# A minibinder against a NIPSNAP family protein

The starting design is a 74-residue minibinder that rests its first helix and a loop against a NIPSNAP family containing protein from Pseudomonadota.

Target sequence: MILEERRYTLVPGGISQYIAQYGALGRESQERHLGKMVGCFQSEVGELNQLIFLWRYESMADRETRRAALMADARFAEFRKSVRALLVQQKNCILNAVVFPEATP

Starting design: SEEERKARERVDDLFAALRVAEANGASDDDDDDFDGGGISASQLRRAARYRLRELLEKHPELRPSFRASIEALS

A model of the two together, with the target as the first chain:
Amino acid sequence: MILEERRYTLVPGGISQYIAQYGALGRESQERHLGKMVGCFQSEVGELNQLIFLWRYESMADRETRRAALMADARFAEFRKSVRALLVQQKNCILNAVVFPEATP
Amino acid sequence: SEEERKARERVDDLFAALRVAEANGASDDDDDDFDGGGISASQLRRAARYRLRELLEKHPELRPSFRASIEALS
């Protein structure tokens, strides 16, 4: 099981527009292919204009398969086109879960 | 060992992900991944190849099991 952090830097004022378009055009198709979103967060303090999405996959191969299907989806392509001008930069990070050792009696 | 077992699973998964990407017709022209966004598919595959080399250097005992896949890394 892995987690992907997708961190977007948007133009000033772009977060509200991105969220509106995502809810209207993007979320249904993305979750249909990727499963339920883990969470979405926007910057409050610190680096401005940041929007962060978190997604869970069973493996890197699972992610590759699901994202290929997503990128072929016409409704998601419509969403991508509607928000492309709002995006300044994107950073992706693939994370493994940390399993802490259990204390033994 | 448990560490070797975990490393083997990671190596296997990363190679599988690269194979799936290639089978899906990944090309040099897929750089507009803009849902996407700022890192091209080729750059993400480069990062995966770097991680594979790192894991195999730490766990050289795994290399015989992945010989064909390692050769394909070039």
């Amino acid at each position: 099981m892995i987690l992907e952090e997708r961190r977007y830097t948007l133009v000033p004022g772009g977060i509200s527009q991105y969220i509106a378009q995502y809810g209207a055009l993007g979320r249904e198709s993305q979750e249909r292919h990727l499963g339920k979103m883990v969470g979405c967060f926007q910057s409050e303090v610190g680096e401005l204009n940041q929007l962060i999405f978190l997604w869970r996959y069973e493996s890197m191969a699972d992610r590759e398969t699901r994202r290929a299907a997503l990128m072929a989806d016409a409704r998601f392509a419509e969403f991508r086109k509607s928000v492309r001008a709002l995006l300044v930069q994107q950073k992706n990070c693939i994370l493994n879960a940390v399993v802490f050792p259990e204390a033994t009696p | 060992s448990e560490e070797e077992r975990k490393a083997r699973e990671r190596v296997d998964d990363l190679f599988a992900a690269l194979r799936v990407a290639e089978a899906n017709g990944a090309s040099d022209d897929d750089d507009d991944d803009f849902d996407g966004g700022g890192i091209s598919a080729s750059q993400l595959r480069r990062a995966a190849r770097y991680r594979l080399r790192e894991l195999l250097e730490k766990h050289p005992e795994l290399r015989p099991s992945f010989r064909a896949s390692i050769e394909a890394l070039s």

On binder helix 1, D13 lies against target S59 and M60 and hydrogen-bonds to the backbone of M60 and A61. Binder A17 also meets target M60, V20 touches target E64 and T65, A21 touches E64, and N24 reaches target A68. In the binder's loop, F34 leans on target R84 and L87.

All structures and changes in binding described here are computed predictions, with no measurement to confirm them. Each candidate is made from, and compared with, the incumbent, meaning the best design so far. Replacements are always in the binder.

## The loop's edge and helix 1

G38L, written from here on as G38→L, leaves computed binding about level. The loop glycine only grazes target Q90, and leucine does little more, brushing Q89 and Q90. Binder F34 picks up a contact with target R80, but the starting design remains the incumbent.

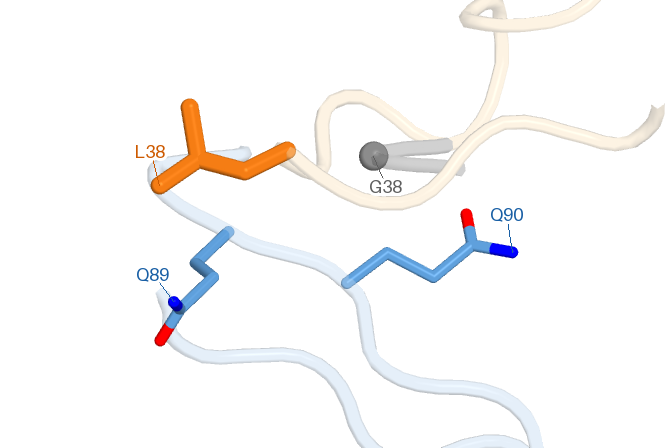
G38→L beside target Q89 and Q90, with the old side chain gray, the new one orange and target residues blue. Throughout, dashed lines are the polar contacts of just the one model drawn; the text counts only contacts that most of the models share.

With V20→I, computed binding goes up. Valine touches target E64 and T65, whereas isoleucine sits against A61 and E64, and binder L14 now meets target M60. The extra carbon probably fits this stretch of target helix more snugly. I20 is carried forward.

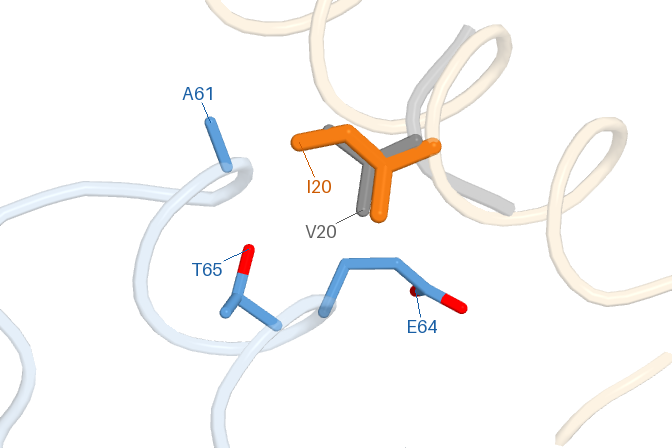
V20→I with target A61, E64 and T65.

I20→V + I70→V scores below the incumbent. Position 20 trades target A61 for T65 again, and a new salt bridge between binder D33 and target R84 does not compensate. Position 70, in helix 3, has no lasting target contact with either side chain, so undoing the previous replacement is the likelier cause.

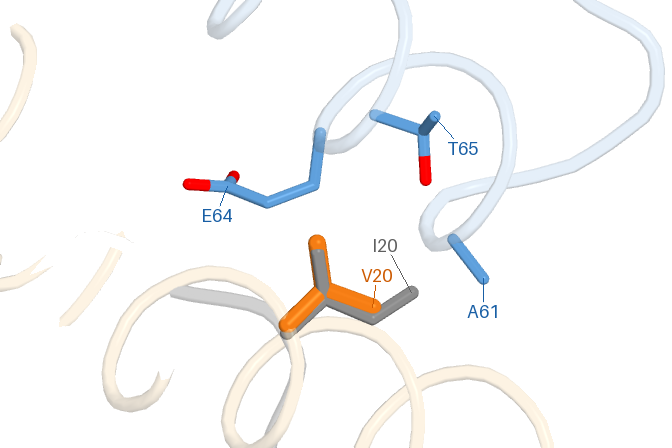
I20→V with target A61, E64 and T65.

For R10→K + D13→N + L44→E, the predicted effect is strongly negative. The candidate cannot be placed reliably on the target, so only the old contacts offer clues. Binder D13 hydrogen-bonds to target S59 and the backbone of M60 and A61, L44 in helix 2 rests on target N92, and R10 skims target N96. Removing the aspartate's charge or putting a charge in place of the leucine could each be costly, but the three replacements are not separated.

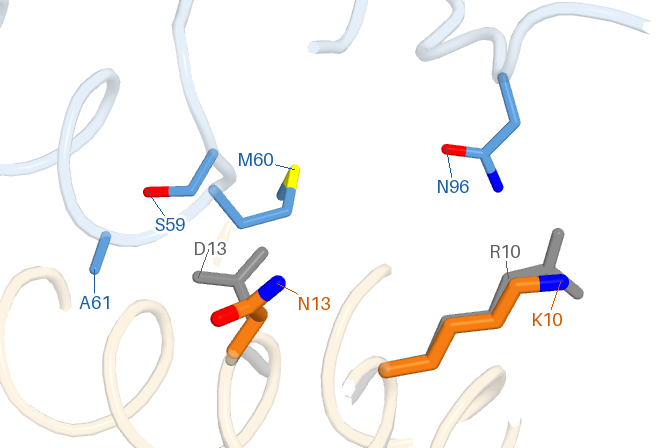
D13→N and R10→K, laid onto the earlier design's pose, with target S59, M60, A61 and N96.

A21→R scores above the incumbent and takes its place. Alanine simply touches target E64, while arginine keeps that contact and adds a salt bridge, which appears to outweigh the like charge of nearby target R63. Binder I39 also settles against target R63, N92 and I94, although the hydrogen bond from D13 to target S59 and the contact of L14 with target M60 are lost.

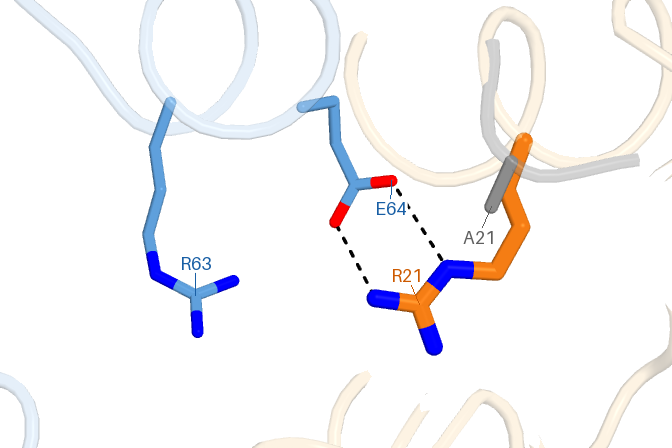
A21→R with target R63 and E64.

Computed binding goes down with E4→R + R21→A + D29→E. Positions 4 and 29 make no persistent target contact before or after, which points to position 21. Alanine cannot form the salt bridge and hardly reaches target E64. Binder I39 also gives up its new contacts, though D13 regains its bond to target S59.

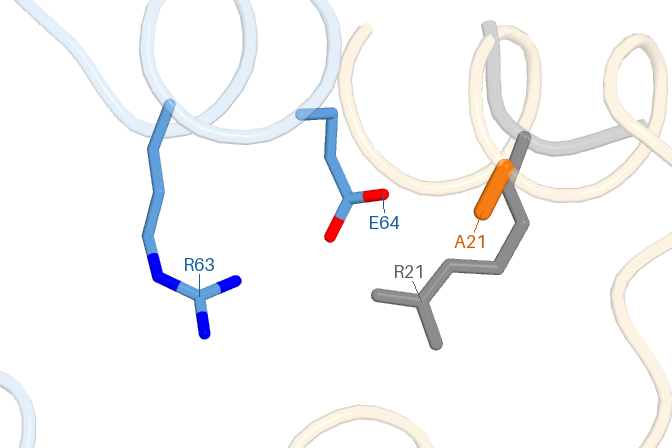
R21→A with target R63 and E64.

I20→V + R21→A + E71→D scores far below the incumbent. Position 20 loses target A61, position 21 loses its salt bridge to target E64, and binder I39 again disengages. Position 71, in helix 3, holds no steady contact in either form. The large drop is consistent with giving up two helpful helix 1 replacements at once.

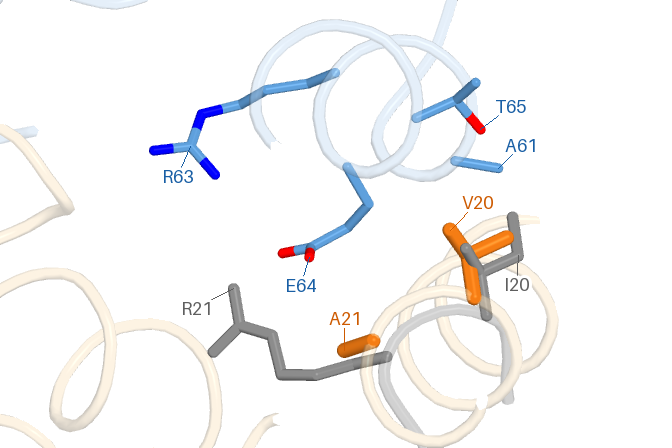
I20→V and R21→A with target A61, R63, E64 and T65.

## Contacts along the target helix

The predicted effect of R10→F + G37→Y is positive, and both replacements are kept. Where arginine only skims target N96, F10 lies against target M60, a good nonpolar partner for an aromatic ring, and binder L14 returns to that methionine too. In the loop, G37 has only glancing contacts with target R6, Q90 and N92. Y37 rests on target R67 and A68 and makes backbone hydrogen bonds to target R6 and R63. This candidate alone cannot divide the credit.

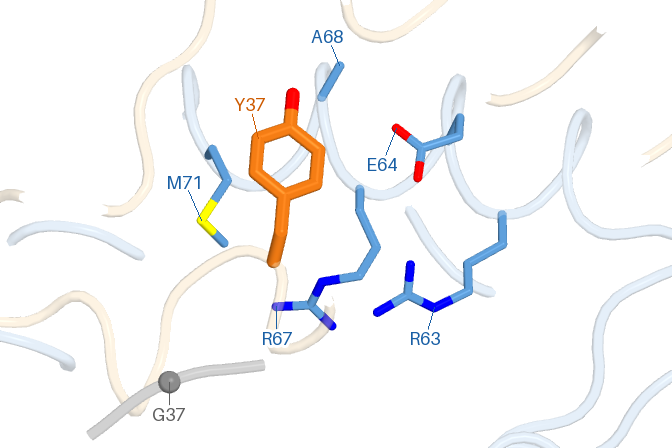
G37→Y, with the old binder laid onto the new pose, among target R63, E64, R67, A68 and M71.

A16→K + N24→V scores about level with the incumbent and is not kept. Lysine makes fuller contact with target A61 than alanine does, while valine loses the asparagine's faint touch on target A68. These helix 1 changes may each matter little, or they may cancel.

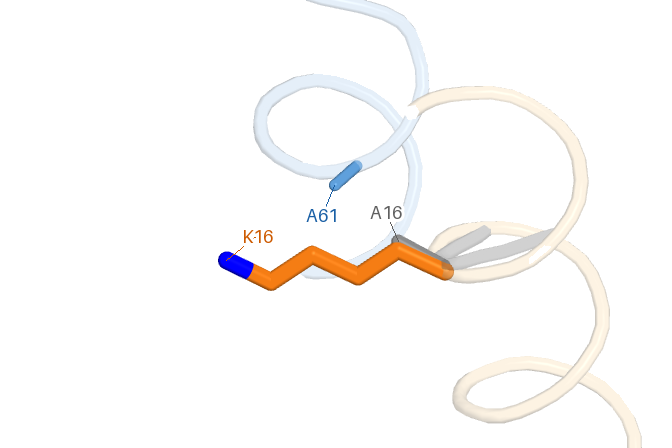
A16→K with target A61.

With F10→M + R21→D, computed binding goes down sharply. Methionine leaves target M60 and merely brushes N96. Aspartate still touches target E64, but sets one negative charge beside another where there was a salt bridge. The binder shifts, and its loop loses hydrogen bonds from D35, G36 and Y37 to target Y8, R67 and R63, respectively. Charge repulsion and the missing ring plausibly both contribute.

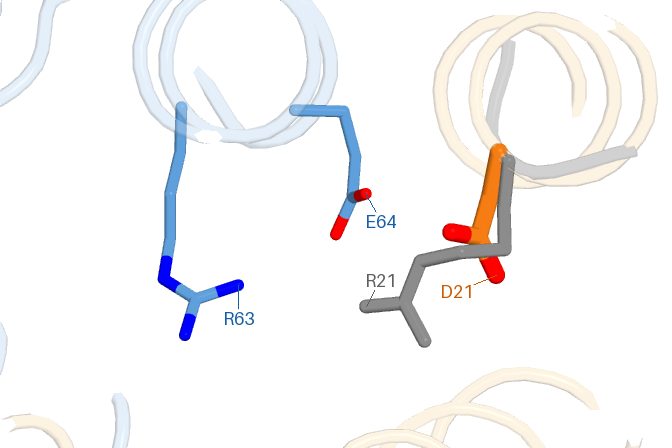
R21→D with target R63 and E64.

## The loop and the target strands

F34→V has an essentially neutral predicted effect. In the incumbent, the phenylalanine lies on target Q90. Valine instead nestles against target R80, R84 and L87 and makes a backbone hydrogen bond to R80. The added contacts bring no clear advantage, so F34 stays.

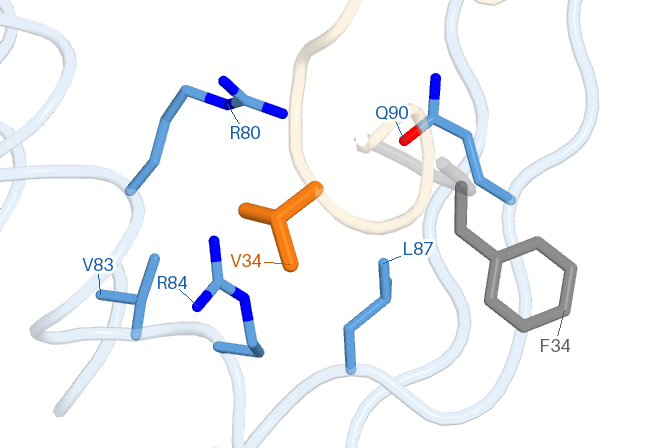
F34→V, with the old binder laid onto the new pose, near target R80, V83, R84, L87 and Q90.

E9→A + F34→V + G38→L scores above the incumbent, and all three are carried forward. V34 makes the same contacts as in the previous candidate, and L38 presses against target R6, Q90 and N92, which glycine only grazes. Binder D35 gains a hydrogen bond to target Q30 and a salt bridge to R67. In exchange, Y37 lets go of target R6 and A68, and I39 of target R63. Position 9 has no lasting target contact. Each loop replacement was neutral alone (G38→L in the starting design), so they may work together, though a role for E9→A is not excluded.

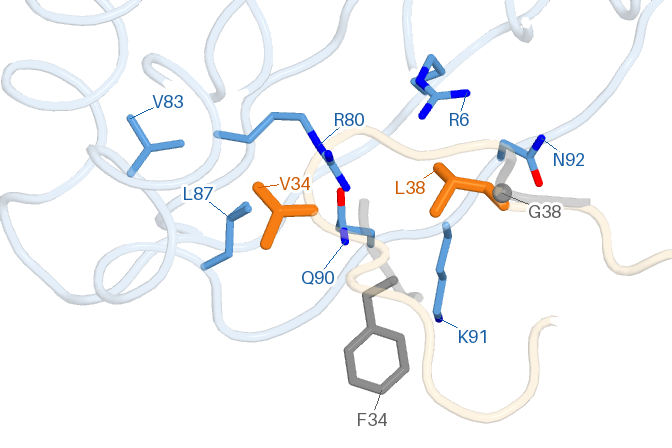
F34→V and G38→L, with the old binder laid onto the new pose, near target R6, R80, L87, Q90 and N92.

L38→G sends computed binding down. Without a side chain, position 38 keeps only light contact with target R6, R63, Q90 and N92. Binder D33 loses its backbone bond to target Q90 and D35 no longer rests on target Y8. New salt bridges from D33 to target R80 and R84, and a contact between V34 and target Y18, do not make up the difference. In this version of the loop, leucine seems to help seat the chain on the strands.

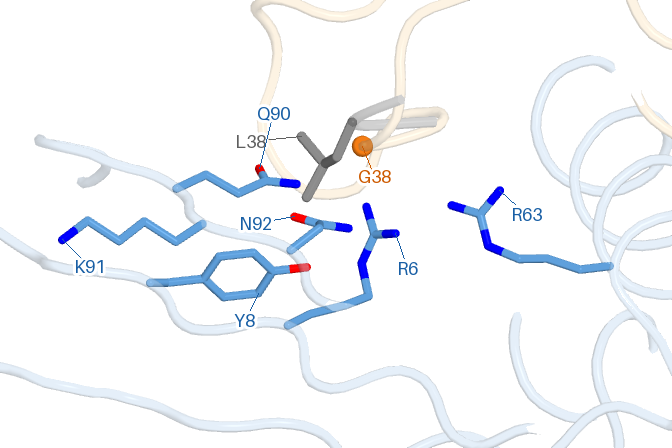
L38→G with target R6, Y8, R63, Q90, K91 and N92.

For V34→F, the predicted effect is negative. Phenylalanine keeps the backbone bond to target R80 and the contacts with R84 and L87, but leans on Q90 in place of R80. Binder D33 loses its bond to target Q90, and D35 its links to target Q30 and R67. With L38 present, the ring may be too bulky for the neighbouring aspartates to stay in place.

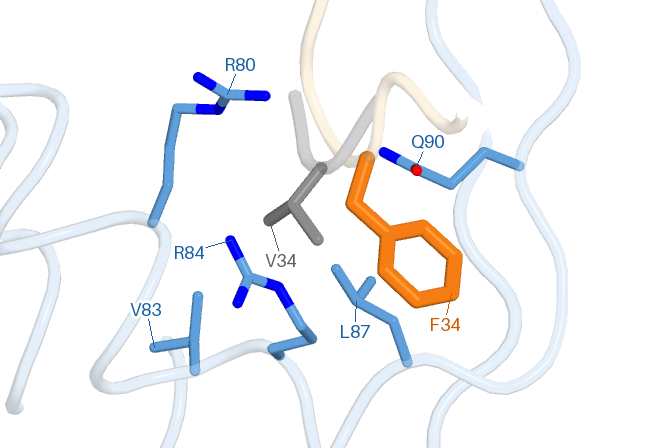
V34→F with target R80, V83, R84, L87 and Q90.

Y37→G scores below the incumbent. The backbone hydrogen bond to target R63 survives, but the contact with R67 disappears with the ring. Binder D35 also loses its packing against target Y8 and its hydrogen bond to Y18, while D33 gains a salt bridge to target R80. This isolates a contribution from the tyrosine, perhaps both by covering R67 and by stiffening a flexible loop.

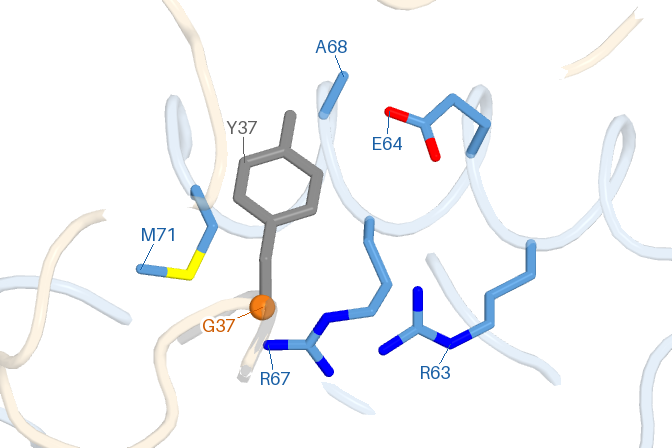
Y37→G with target R63, E64, R67, A68 and M71.

## The patches around target M60 and R80

With D13→M, computed binding goes down steeply. Aspartate lies against target S59 and M60 and bonds to the backbone of M60 and A61, whereas the methionine candidate has no dependable placement at all. Backbone NH groups are exposed at the start of a helix, and a carboxylate caps them well. Methionine cannot do the same, and the neutral asparagine tried earlier would be expected to do so more weakly.

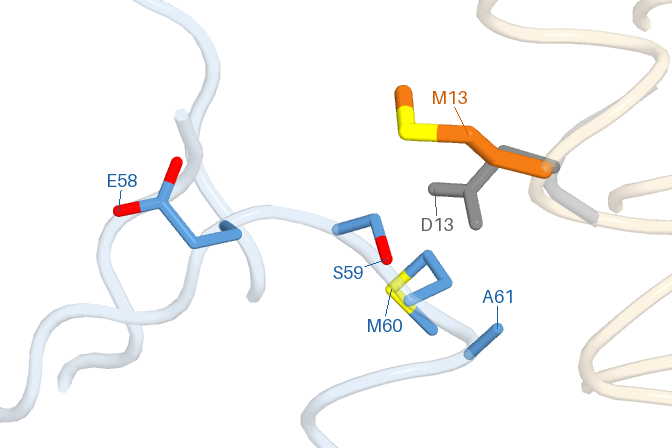
D13→M with target E58, S59, M60 and A61.

V34→A leaves computed binding roughly unchanged, and V34 is retained. Alanine loses target L87 but keeps the backbone bond to R80 and the contacts with R80 and R84. Together with the phenylalanine result, this suggests that the position now depends more on a well-placed backbone than on a large side chain.

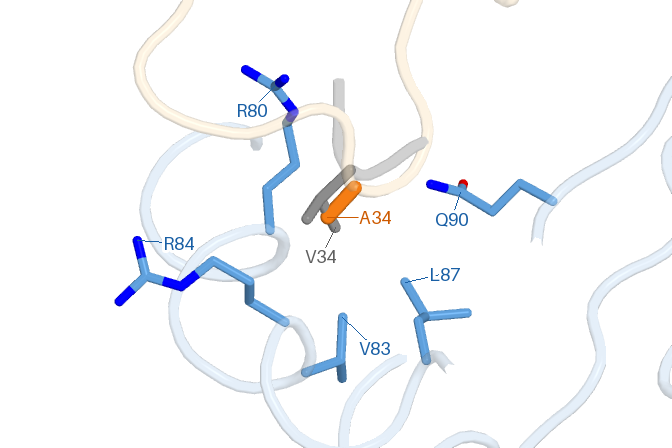
V34→A with target R80, V83, R84, L87 and Q90.

F10→R + R21→A scores far below the incumbent. Position 10 exchanges target M60 for a faint touch on N96, and position 21 loses the salt bridge to target E64. The binder shifts, detaching D33 from target Q90 and V34 from target R80. The share of each replacement is unresolved, but the helix contacts appear to help hold the loop in position.

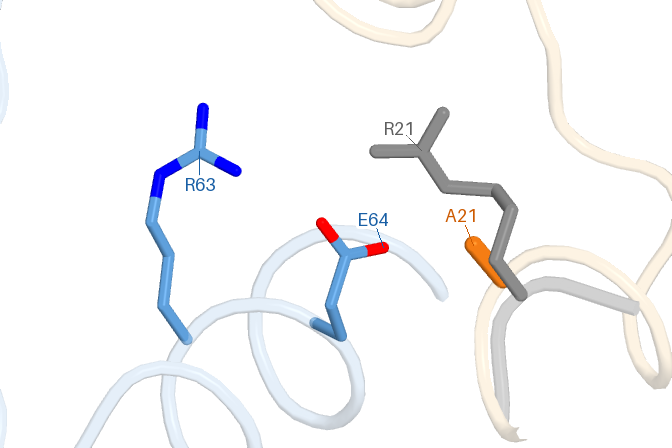
R21→A with target R63 and E64.

## The whole interface

The best design overall carries E9→A + R10→F + V20→I + A21→R + F34→V + G37→Y + G38→L. It scores far above the starting design, and its interface is predicted with confidence.

Final design: SEEERKARAFVDDLFAALRIREANGASDDDDDDVDGYLISASQLRRAARYRLRELLEKHPELRPSFRASIEALS

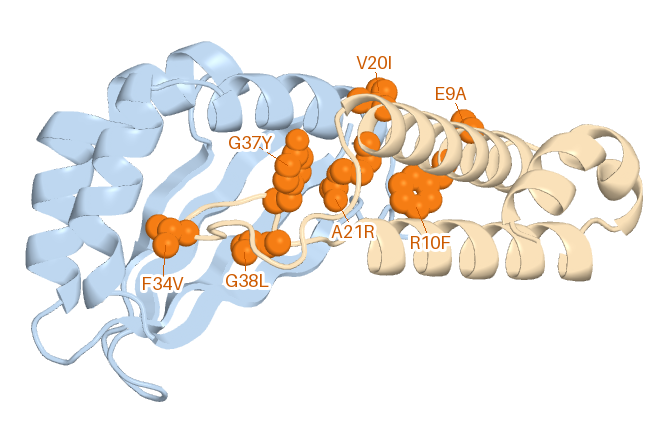
The final complex, with the target pale blue, the binder pale orange and side chains that differ from the start as orange spheres.

On binder helix 1, the predictions favor aspartate at 13 to cap the target helix, with nonpolar F10, L14 and A17 gathered around target M60, although F10 is never tested alone. They prefer isoleucine to valine at 20, against target A61 and E64, and arginine at 21 to pair with E64.

In the loop, they favor a small side chain, valine or alanine, at 34, tyrosine at 37 over target R67, and, alongside these, leucine at 38 against target R6, Q90 and N92. These appear to support loop residues that are never varied: D32 pairs with target R80 and R84, D35 pairs with target R6 and R67 and hydrogen-bonds to Y8, Y18 and Q30, and I39 rests on target I94.

The predictions argue against losing the carboxylate at 13, placing alanine or an acid at 21, and, once the loop is seated this way, putting a bulky ring at 34 or glycine at 37 or 38.